# Mutating a minibinder against an MmcB-related protein

The target is the DNA repair protein MmcB-related protein from Rhodospirillales.

Target sequence: MTPVCRAAARLCLLHGWAPVAEAPLPDGRRADLWVLTPAGEFLVIESKSGLRDFQTDRKWPEYRAWCDRLYFAVDLDFPPEALPTDVGLIVADGPEAALVREAPHHPLAPARRKSLLARYALLAGRRLALAQDPEAALALMGALRVE

Starting binder sequence: MSKKEKLDVEYPFSGSSELLSSFNAEVIEKLKELVKDDSIDDFEFLDKLLEILPEDSKLKKYVKKIHREGNEIKVRIFRKLFKKEIERNEKKSQ

Modelled complex:
Amino acid sequence: MTPVCRAAARLCLLHGWAPVAEAPLPDGRRADLWVLTPAGEFLVIESKSGLRDFQTDRKWPEYRAWCDRLYFAVDLDFPPEALPTDVGLIVADGPEAALVREAPHHPLAPARRKSLLARYALLAGRRLALAQDPEAALALMGALRVE
Amino acid sequence: MSKKEKLDVEYPFSGSSELLSSFNAEVIEKLKELVKDDSIDDFEFLDKLLEILPEDSKLKKYVKKIHREGNEIKVRIFRKLFKKEIERNEKKSQ
Repeated sequence: MTPVCRAAARLCLLHGWAPVAEAPLPDGRRADLWVLTPAGEFLVIESKSGLRDFQTDRKWPEYRAWCDRLYFAVDLDFPPEALPTDVGLIVADGPEAALVREAPHHPLAPARRKSLLARYALLAGRRLALAQDPEAALALMGALRVE
Repeated sequence: MSKKEKLDVEYPFSGSSELLSSFNAEVIEKLKELVKDDSIDDFEFLDKLLEILPEDSKLKKYVKKIHREGNEIKVRIFRKLFKKEIERNEKKSQ
């Protein structure tokens, strides 16, 4: 996890939000942070390390299908004029970050929200179990190819 | 719900210096002097910034919001971003 992404994850925890890093989404992409809030809303936070990183990612709008709000996370040196204005903005200053611009709200359909809540719970629960039992993690790597 | 509507106050640094170009030269000069003042803490910076900004500016509305929130990390980051925006504007005007 990059320093910017780590700072954004810490920001999530301070807000009472639950970030899952490198989250596999239903369309096969991986979000840098897939976040669940206490209100049952999903956020996606995508870190961008520089202008070229942003310019080469033509598929970032597709993340909106899997969240209610989409944010970019960047450091203080990222040129802000290069970012779209219809995405939220998180800015990292070393290990700490702040939410500087709220994201537009594009609410998930109720059926999709229900499906994503189940997906999130399974993903988070499996990762927690593997983190608590490294021996089981090794066994699964040998027996199954898991995400 | 007025509290939800307060969350809609737009962040003024969206990659454009158009907001700063809406201020007269006197305001711009005071802002330039303010960002160079390393002797004041971040909340004093916000207090002085609020004294300089025109009452009806979008930036003043945003600064009032973050001042009221009292988040030290966010205020520090805002100050650094604002300084970079002012410095960028100075280079463009040369």

Every structure and binding outcome here is computed, and none is measured.

## 1. Y11F, I28V

Is Y11F with I28V an upgrade on the starting binder, the first reference?

Prediction: Yes, an upgrade, and this variant becomes the reference. Binder loop residue 11 keeps its packing against target Leu89, Val100 and Arg101 and adds Pro80. Losing the hydroxyl plausibly suits this largely nonpolar patch. Binder Ser14 also gains a hydrogen bond to target Arg101. Binder residue 28 makes no steady contact, though its contribution cannot be separated.

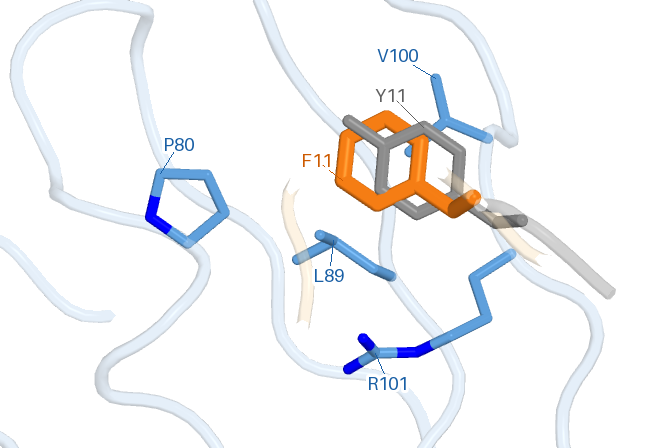
Y11F, with the old side chain gray, the new one orange, and target Pro80, Leu89, Val100 and Arg101 blue. These views use one predicted model apiece and draw its polar contacts as dashes; a bond that most other predictions lack is treated as absent in the text.

## 2. F11L, R76D, L81K

Is this variant's predicted binding stronger or weaker?

Prediction: Much weaker, with no reliable pose. In the reference, binder Arg76 on helix 5 forms salt bridges with target Asp93 and Glu96, which aspartate would probably repel. The binder also loses its Phe11 ring and gains a charge where Leu81 meets target Leu76.

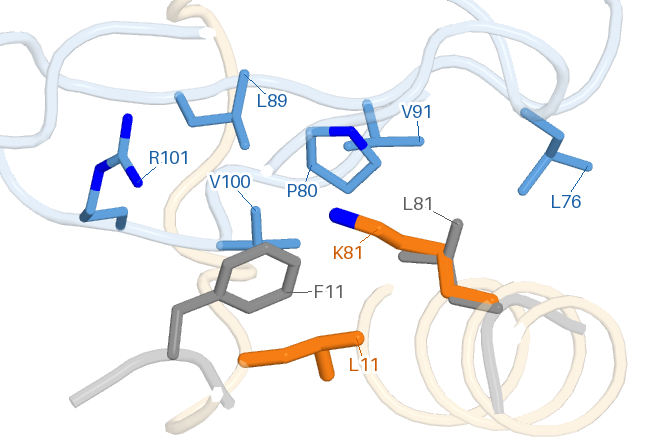
F11L and L81K laid onto the reference pose, near target Leu76, Pro80, Leu89 and Val100.

## 3. F11E, I77N

Which label fits this pair: beneficial, detrimental or neutral?

Prediction: Strongly detrimental. Binder Phe11 loses its patch, and Ile77 on helix 5 gives up target Val91, Asp93, Ala97 and Ala98. Neither replacement holds a steady contact, and the pose changes. Polar side chains seem poorly matched to these mostly hydrophobic surfaces.

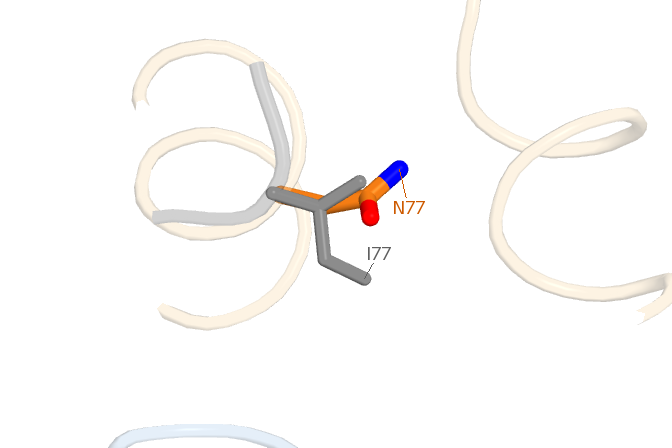
I77N, with the old binder laid onto the new pose and no target residue close enough to draw.

## 4. L7M, A25K, K65F, K74F

Could you say whether these mutations favor binding?

Prediction: Yes, they are favorable, and all four join the reference. Binder Met7 reaches target Leu99, Arg101 and Glu102, where leucine has no steady contact. On helix 5, Phe74 keeps target Ala98 and trades lysine's hydrogen bond to the Leu99 backbone for packing against Val100. Binder Tyr62 regains a hydrogen bond to that valine's backbone. Added nonpolar contact may explain the gain, since binder residues 25 and 65 do not engage the target.

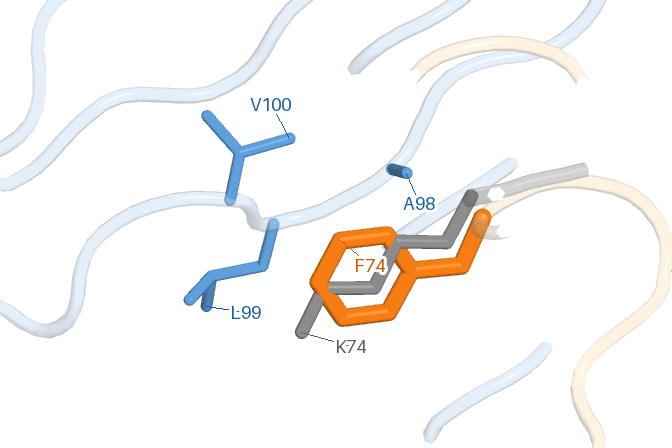
K74F beside target Ala98, Leu99 and Val100.

## 5. F13A, G15N, I73T, F74L

Is this set an upgrade?

Prediction: No, a large downgrade. Binder Leu74 still meets target Ala98 and Val100, while binder Thr73 trades target Ala97 for a hydrogen bond to Glu96. Binder loop residues 13 and 15 lose only glancing contacts, but nearby Phe11 loses target Leu89 and Arg101, suggesting a disturbed loop.

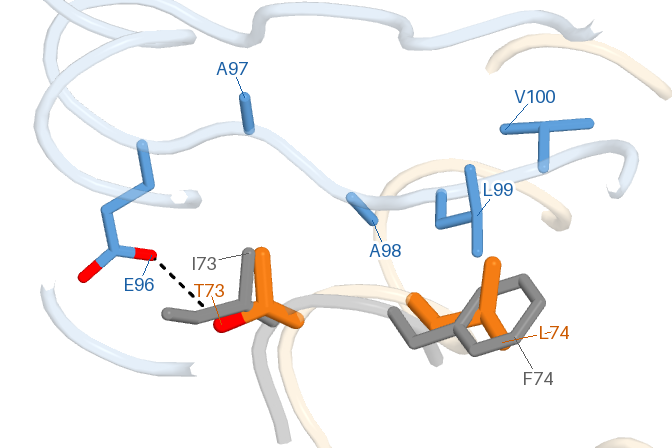
F74L and I73T along target Glu96 to Val100.

## 6. D42N, I73T, N89Y

Pick the word for this variant's modelled binding: stronger or weaker?

Prediction: Neither; about equal, so the reference stays. On helix 5, binder Thr73 again hydrogen-bonds to target Glu96 and loses Ala97, perhaps an even trade. Binder Glu72 comes near the like charge of target Glu96, and the other mutations make no steady contact.

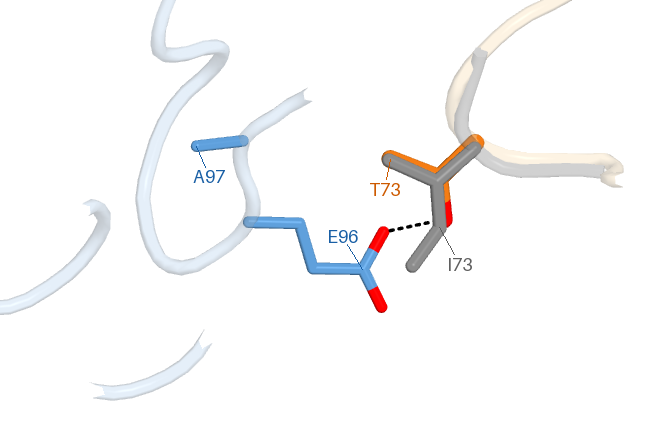
I73T beside target Glu96 and Ala97.

## 7. K4F, M7L, I77E, L81V

Is this combination beneficial, detrimental or neutral?

Prediction: Highly detrimental, and the binder cannot be placed with confidence. Its Glu77 would bring a negative charge to where isoleucine rests on target Val91 and Asp93, a likely mismatch. Replacing binder Met7 and shortening Leu81 may also cost packing.

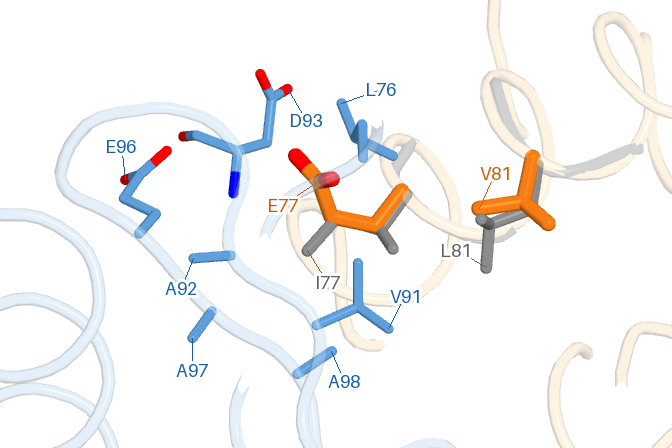
I77E and L81V laid onto the reference pose, near target Leu76, Val91, Asp93 and Ala98.

## 8. K3L, I73Y, F74R

Would you call these changes favorable?

Prediction: No, very unfavorable. Binder Arg74 hydrogen-bonds to the target Leu99 backbone, as lysine does, but loses Val100. Binder Tyr73 keeps only target Glu96, and residue 3 remains unengaged. The binder's Met7, Phe11 and Tyr62 also lose contacts, suggesting a poorer fit across the site.

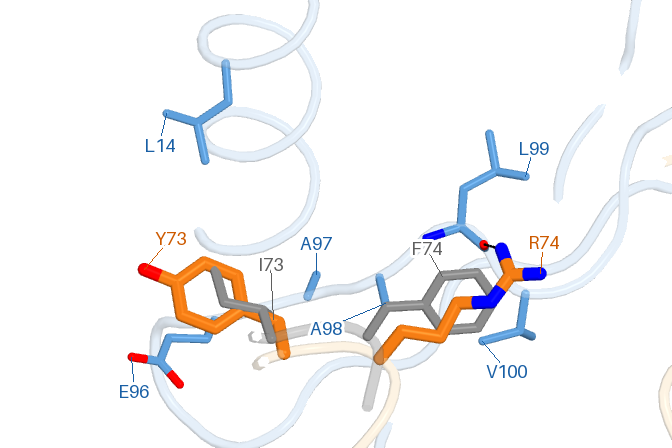
F74R and I73Y near target Leu14 and Glu96 to Val100.

## 9. F11S, I73T

Is this pair an upgrade?

Prediction: No, a large downgrade. Binder Ser11 hydrogen-bonds to the target Val100 backbone but gives up packing on Pro80, Leu89 and Val100, and binder Ser14 loses its bond to target Arg101. Since variant 6 tolerates I73T, the missing ring is the likelier cause.

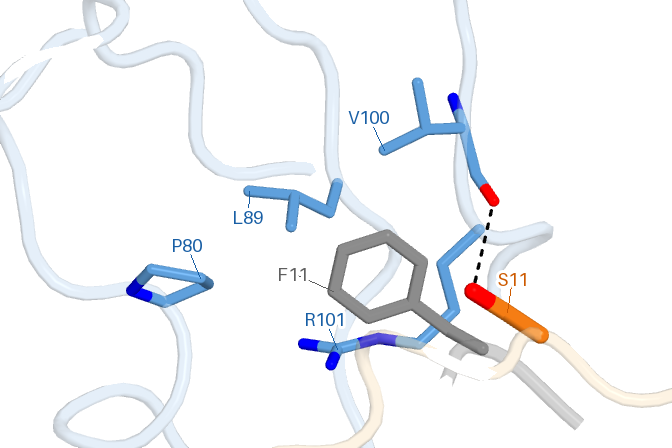
F11S among target Pro80, Leu89, Val100 and Arg101.

## 10. S14N, G15N, S17Q, N71D

Should we expect stronger or weaker binding?

Prediction: Neither; about equal. Binder Asn14 preserves the hydrogen bond to target Arg101 and adds Thr85. Binder Ser16 and Arg88 gain hydrogen bonds to target Glu81 and the Asp77 backbone, respectively. These may offer little because they compete with water.

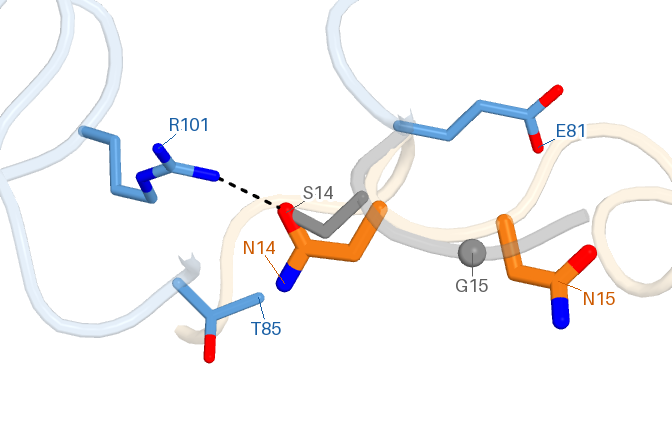
S14N and G15N near target Glu81, Thr85 and Arg101.

## 11. S14Y, F74V, L81S

Which label applies: beneficial, detrimental or neutral?

Prediction: Severely detrimental, with no dependable pose to inspect. Smaller side chains at binder positions 74 and 81 probably cover less of target Ala98, Val100, Leu76 and Val91. Bulky tyrosine may also fail to reproduce binder Ser14's bond to target Arg101.

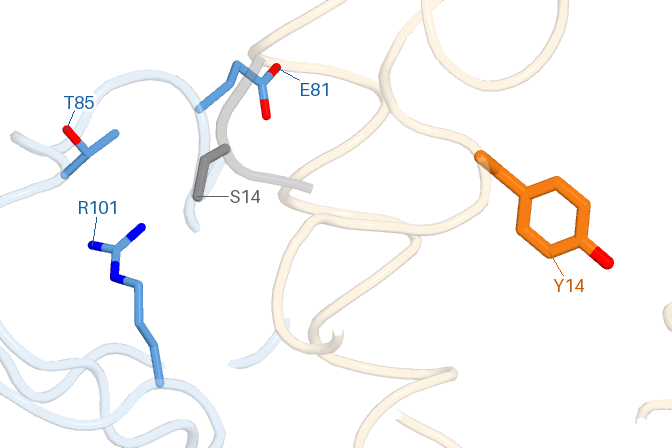
S14Y laid onto the reference pose, near target Glu81, Thr85 and Arg101.

## 12. N24P, I73T

Could you say whether this pair helps binding?

Prediction: Neutral, neither helpful nor harmful. Binder Thr73 hydrogen-bonds to target Glu96 and this time keeps Ala97, while binder residue 24 has no steady contact. The extra bond brings no evident gain.

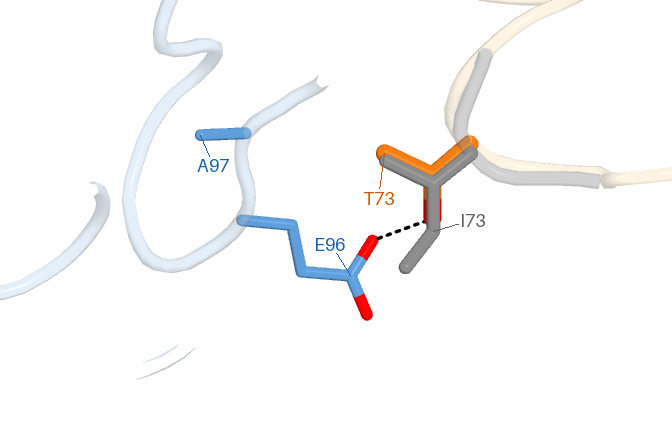
I73T next to target Glu96 and Ala97.

## 13. M7N, F11Y, G15N, L81M

Is this variant an upgrade?

Prediction: No, a downgrade. Binder Asn7 only grazes the target where methionine packs against it, and Tyr11 loses target Pro80. Binder Met81 exchanges target Leu76 for Val100, and binder Glu85 approaches the like-charged target Glu81. Any of these could contribute.

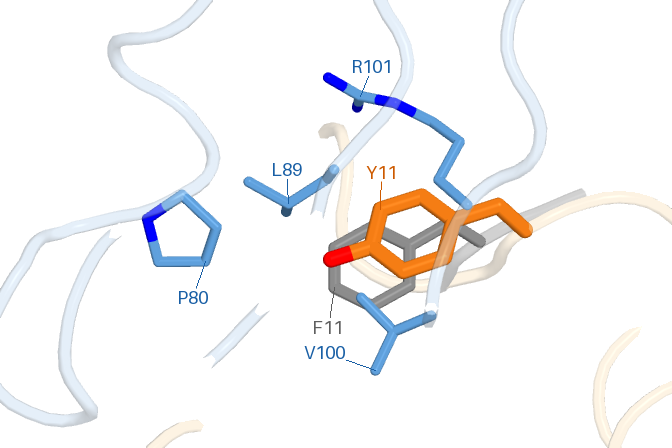
F11Y among target Pro80, Leu89, Val100 and Arg101.

## 14. K4Y, S14N, S16M, I73T

Is computed binding stronger or weaker?

Prediction: Neither; about equal. Binder Tyr4 gains target His15 and Leu99, while binder Asn14 adds target Thr85 and Thr73 bonds as before. Binder Leu81 exchanges target Leu76 for Pro80, so gains and losses may cancel.

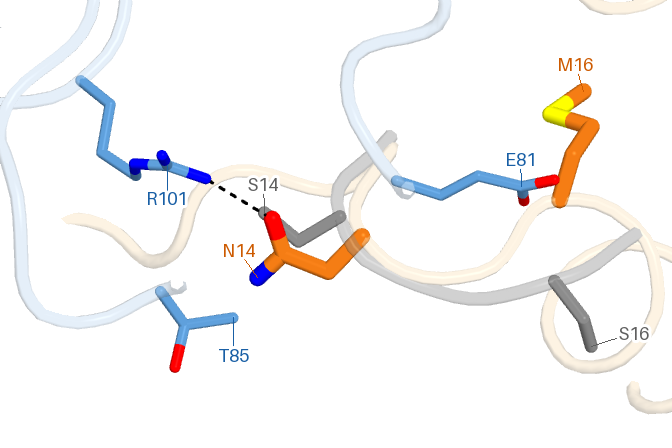
S14N and S16M near target Glu81, Thr85 and Arg101.

## 15. F11L, F13Y, R76N, L81A

Are these mutations beneficial, detrimental or neutral?

Prediction: Strongly detrimental, leaving the pose uncertain. Binder Asn76 cannot replace arginine's salt bridges to target Asp93 and Glu96, and binder Leu11 and Ala81 offer less nonpolar surface. These three positions also change together in variant 2, so their effects remain entangled.

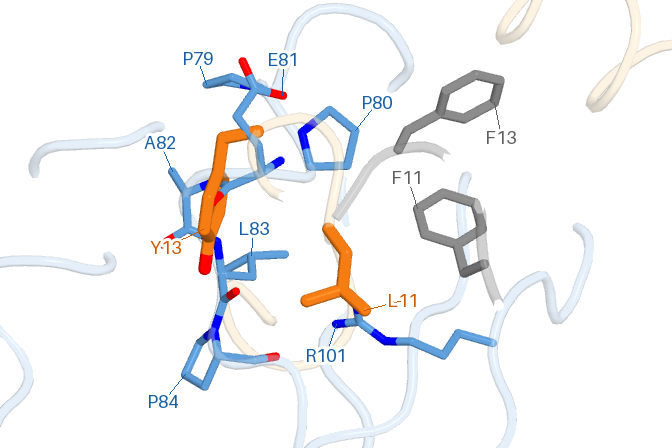
F11L and F13Y laid onto the reference pose, near target Pro79 to Pro84 and Arg101.

## 16. E69Q, I73T, V75A

Would you expect this set to favor binding?

Prediction: Yes, it is favorable, and becomes the reference. Binder Thr73 adds its hydrogen bond to target Glu96 and retains Ala97, but does the same in the neutral variant 12. Binder residues 69 (helix 4) and 75 (helix 5) never steadily touch the target, so the contacts do not explain the gain.

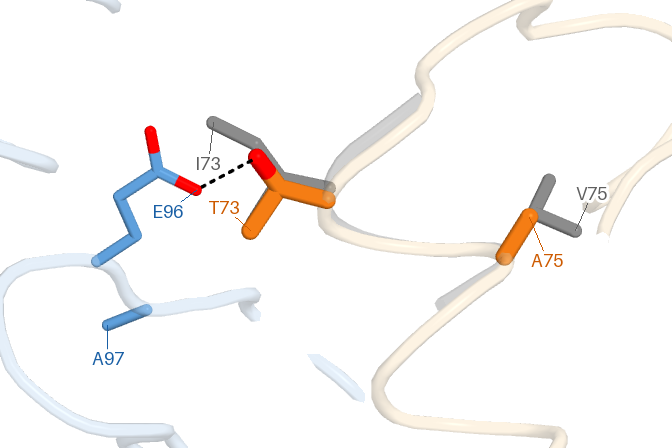
I73T and V75A, with target Glu96 and Ala97.

## 17. M7Y, F11Y, K84V

Is this trio an upgrade?

Prediction: No, a large downgrade. Binder Tyr7 loses methionine's packing along target Leu99 to Glu102, and Tyr11 again misses target Pro80. On helix 5, Val84 lacks both lysine's salt bridge to target Asp77 and its contact with Leu76. The losses probably compound.

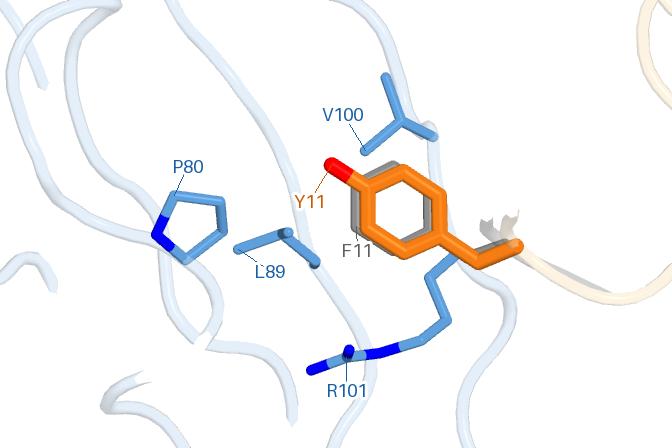
F11Y beside target Pro80, Leu89, Val100 and Arg101.

## 18. F11Y, F13L, R76Q

Which word fits the predicted binding: stronger or weaker?

Prediction: Much weaker. Binder Gln76 offers a hydrogen bond to target Asp93 in place of arginine's salt bridges, probably a poor trade at an acidic site. Binder Tyr11 and Leu13 miss target Pro80, the pose shifts, and binder Ser14 loses target Arg101.

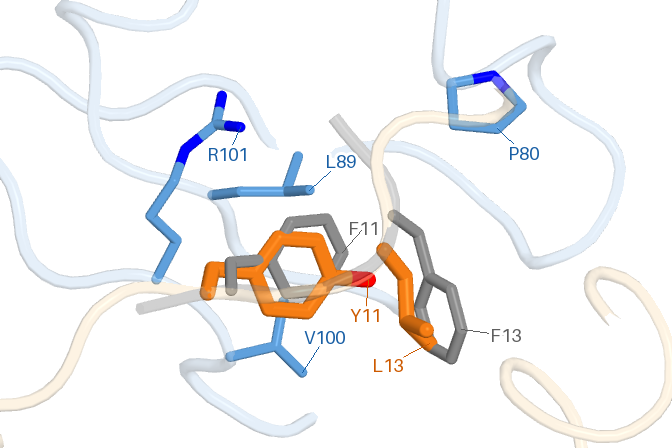
F11Y and F13L near target Pro80, Leu89, Val100 and Arg101.

## What this target wants

The best design is variant 16, predicted to be far better than the start. It carries L7M, Y11F, A25K, I28V, K65F, E69Q, I73T, K74F and V75A.

Final sequence: MSKKEKMDVEFPFSGSSELLSSFNKEVVEKLKELVKDDSIDDFEFLDKLLEILPEDSKLKKYVKFIHRQGNETFARIFRKLFKKEIERNEKKSQ

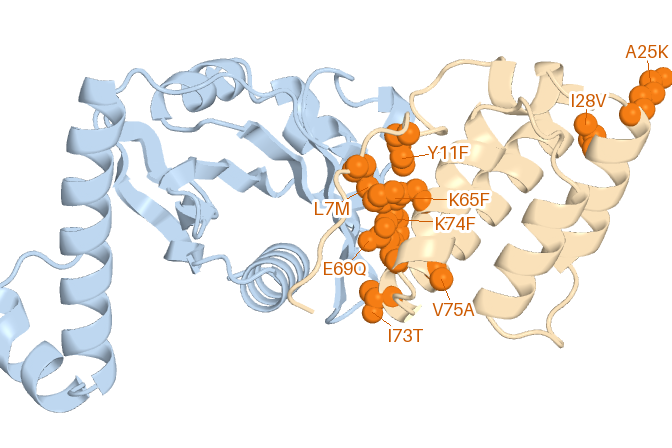
The final complex, with the target pale blue, the binder pale orange, and side chains that differ from the start as orange spheres.

The predictions favor nonpolar packing on the target's strands, although combined mutations make each position's role an inference. In the binder's loop, they favor flexible Met7 along target Leu99 to Glu102 and aromatic Phe11 against target Pro80, Leu89, Val100 and Arg101. On helix 5, they favor Phe74, Ile77 and Leu81, which together cover target Leu76, Val91, Ala97, Ala98 and Val100.

Around this packing, positive side chains suit the target's acids: binder Arg76, Lys80, Lys84 and Arg88 form salt bridges among target Asp93, Glu96, Asp77 and Glu81. Binder Ser14, Tyr62 and Thr73 supply hydrogen bonds, though Asn14 and Ile73 also appear acceptable.

The predictions argue against small or polar replacements at the hydrophobic positions, tyrosine at binder position 11, and removing the charge from binder Arg76 or Lys84. Extra hydrogen bonds appear to be a poor substitute for lost packing.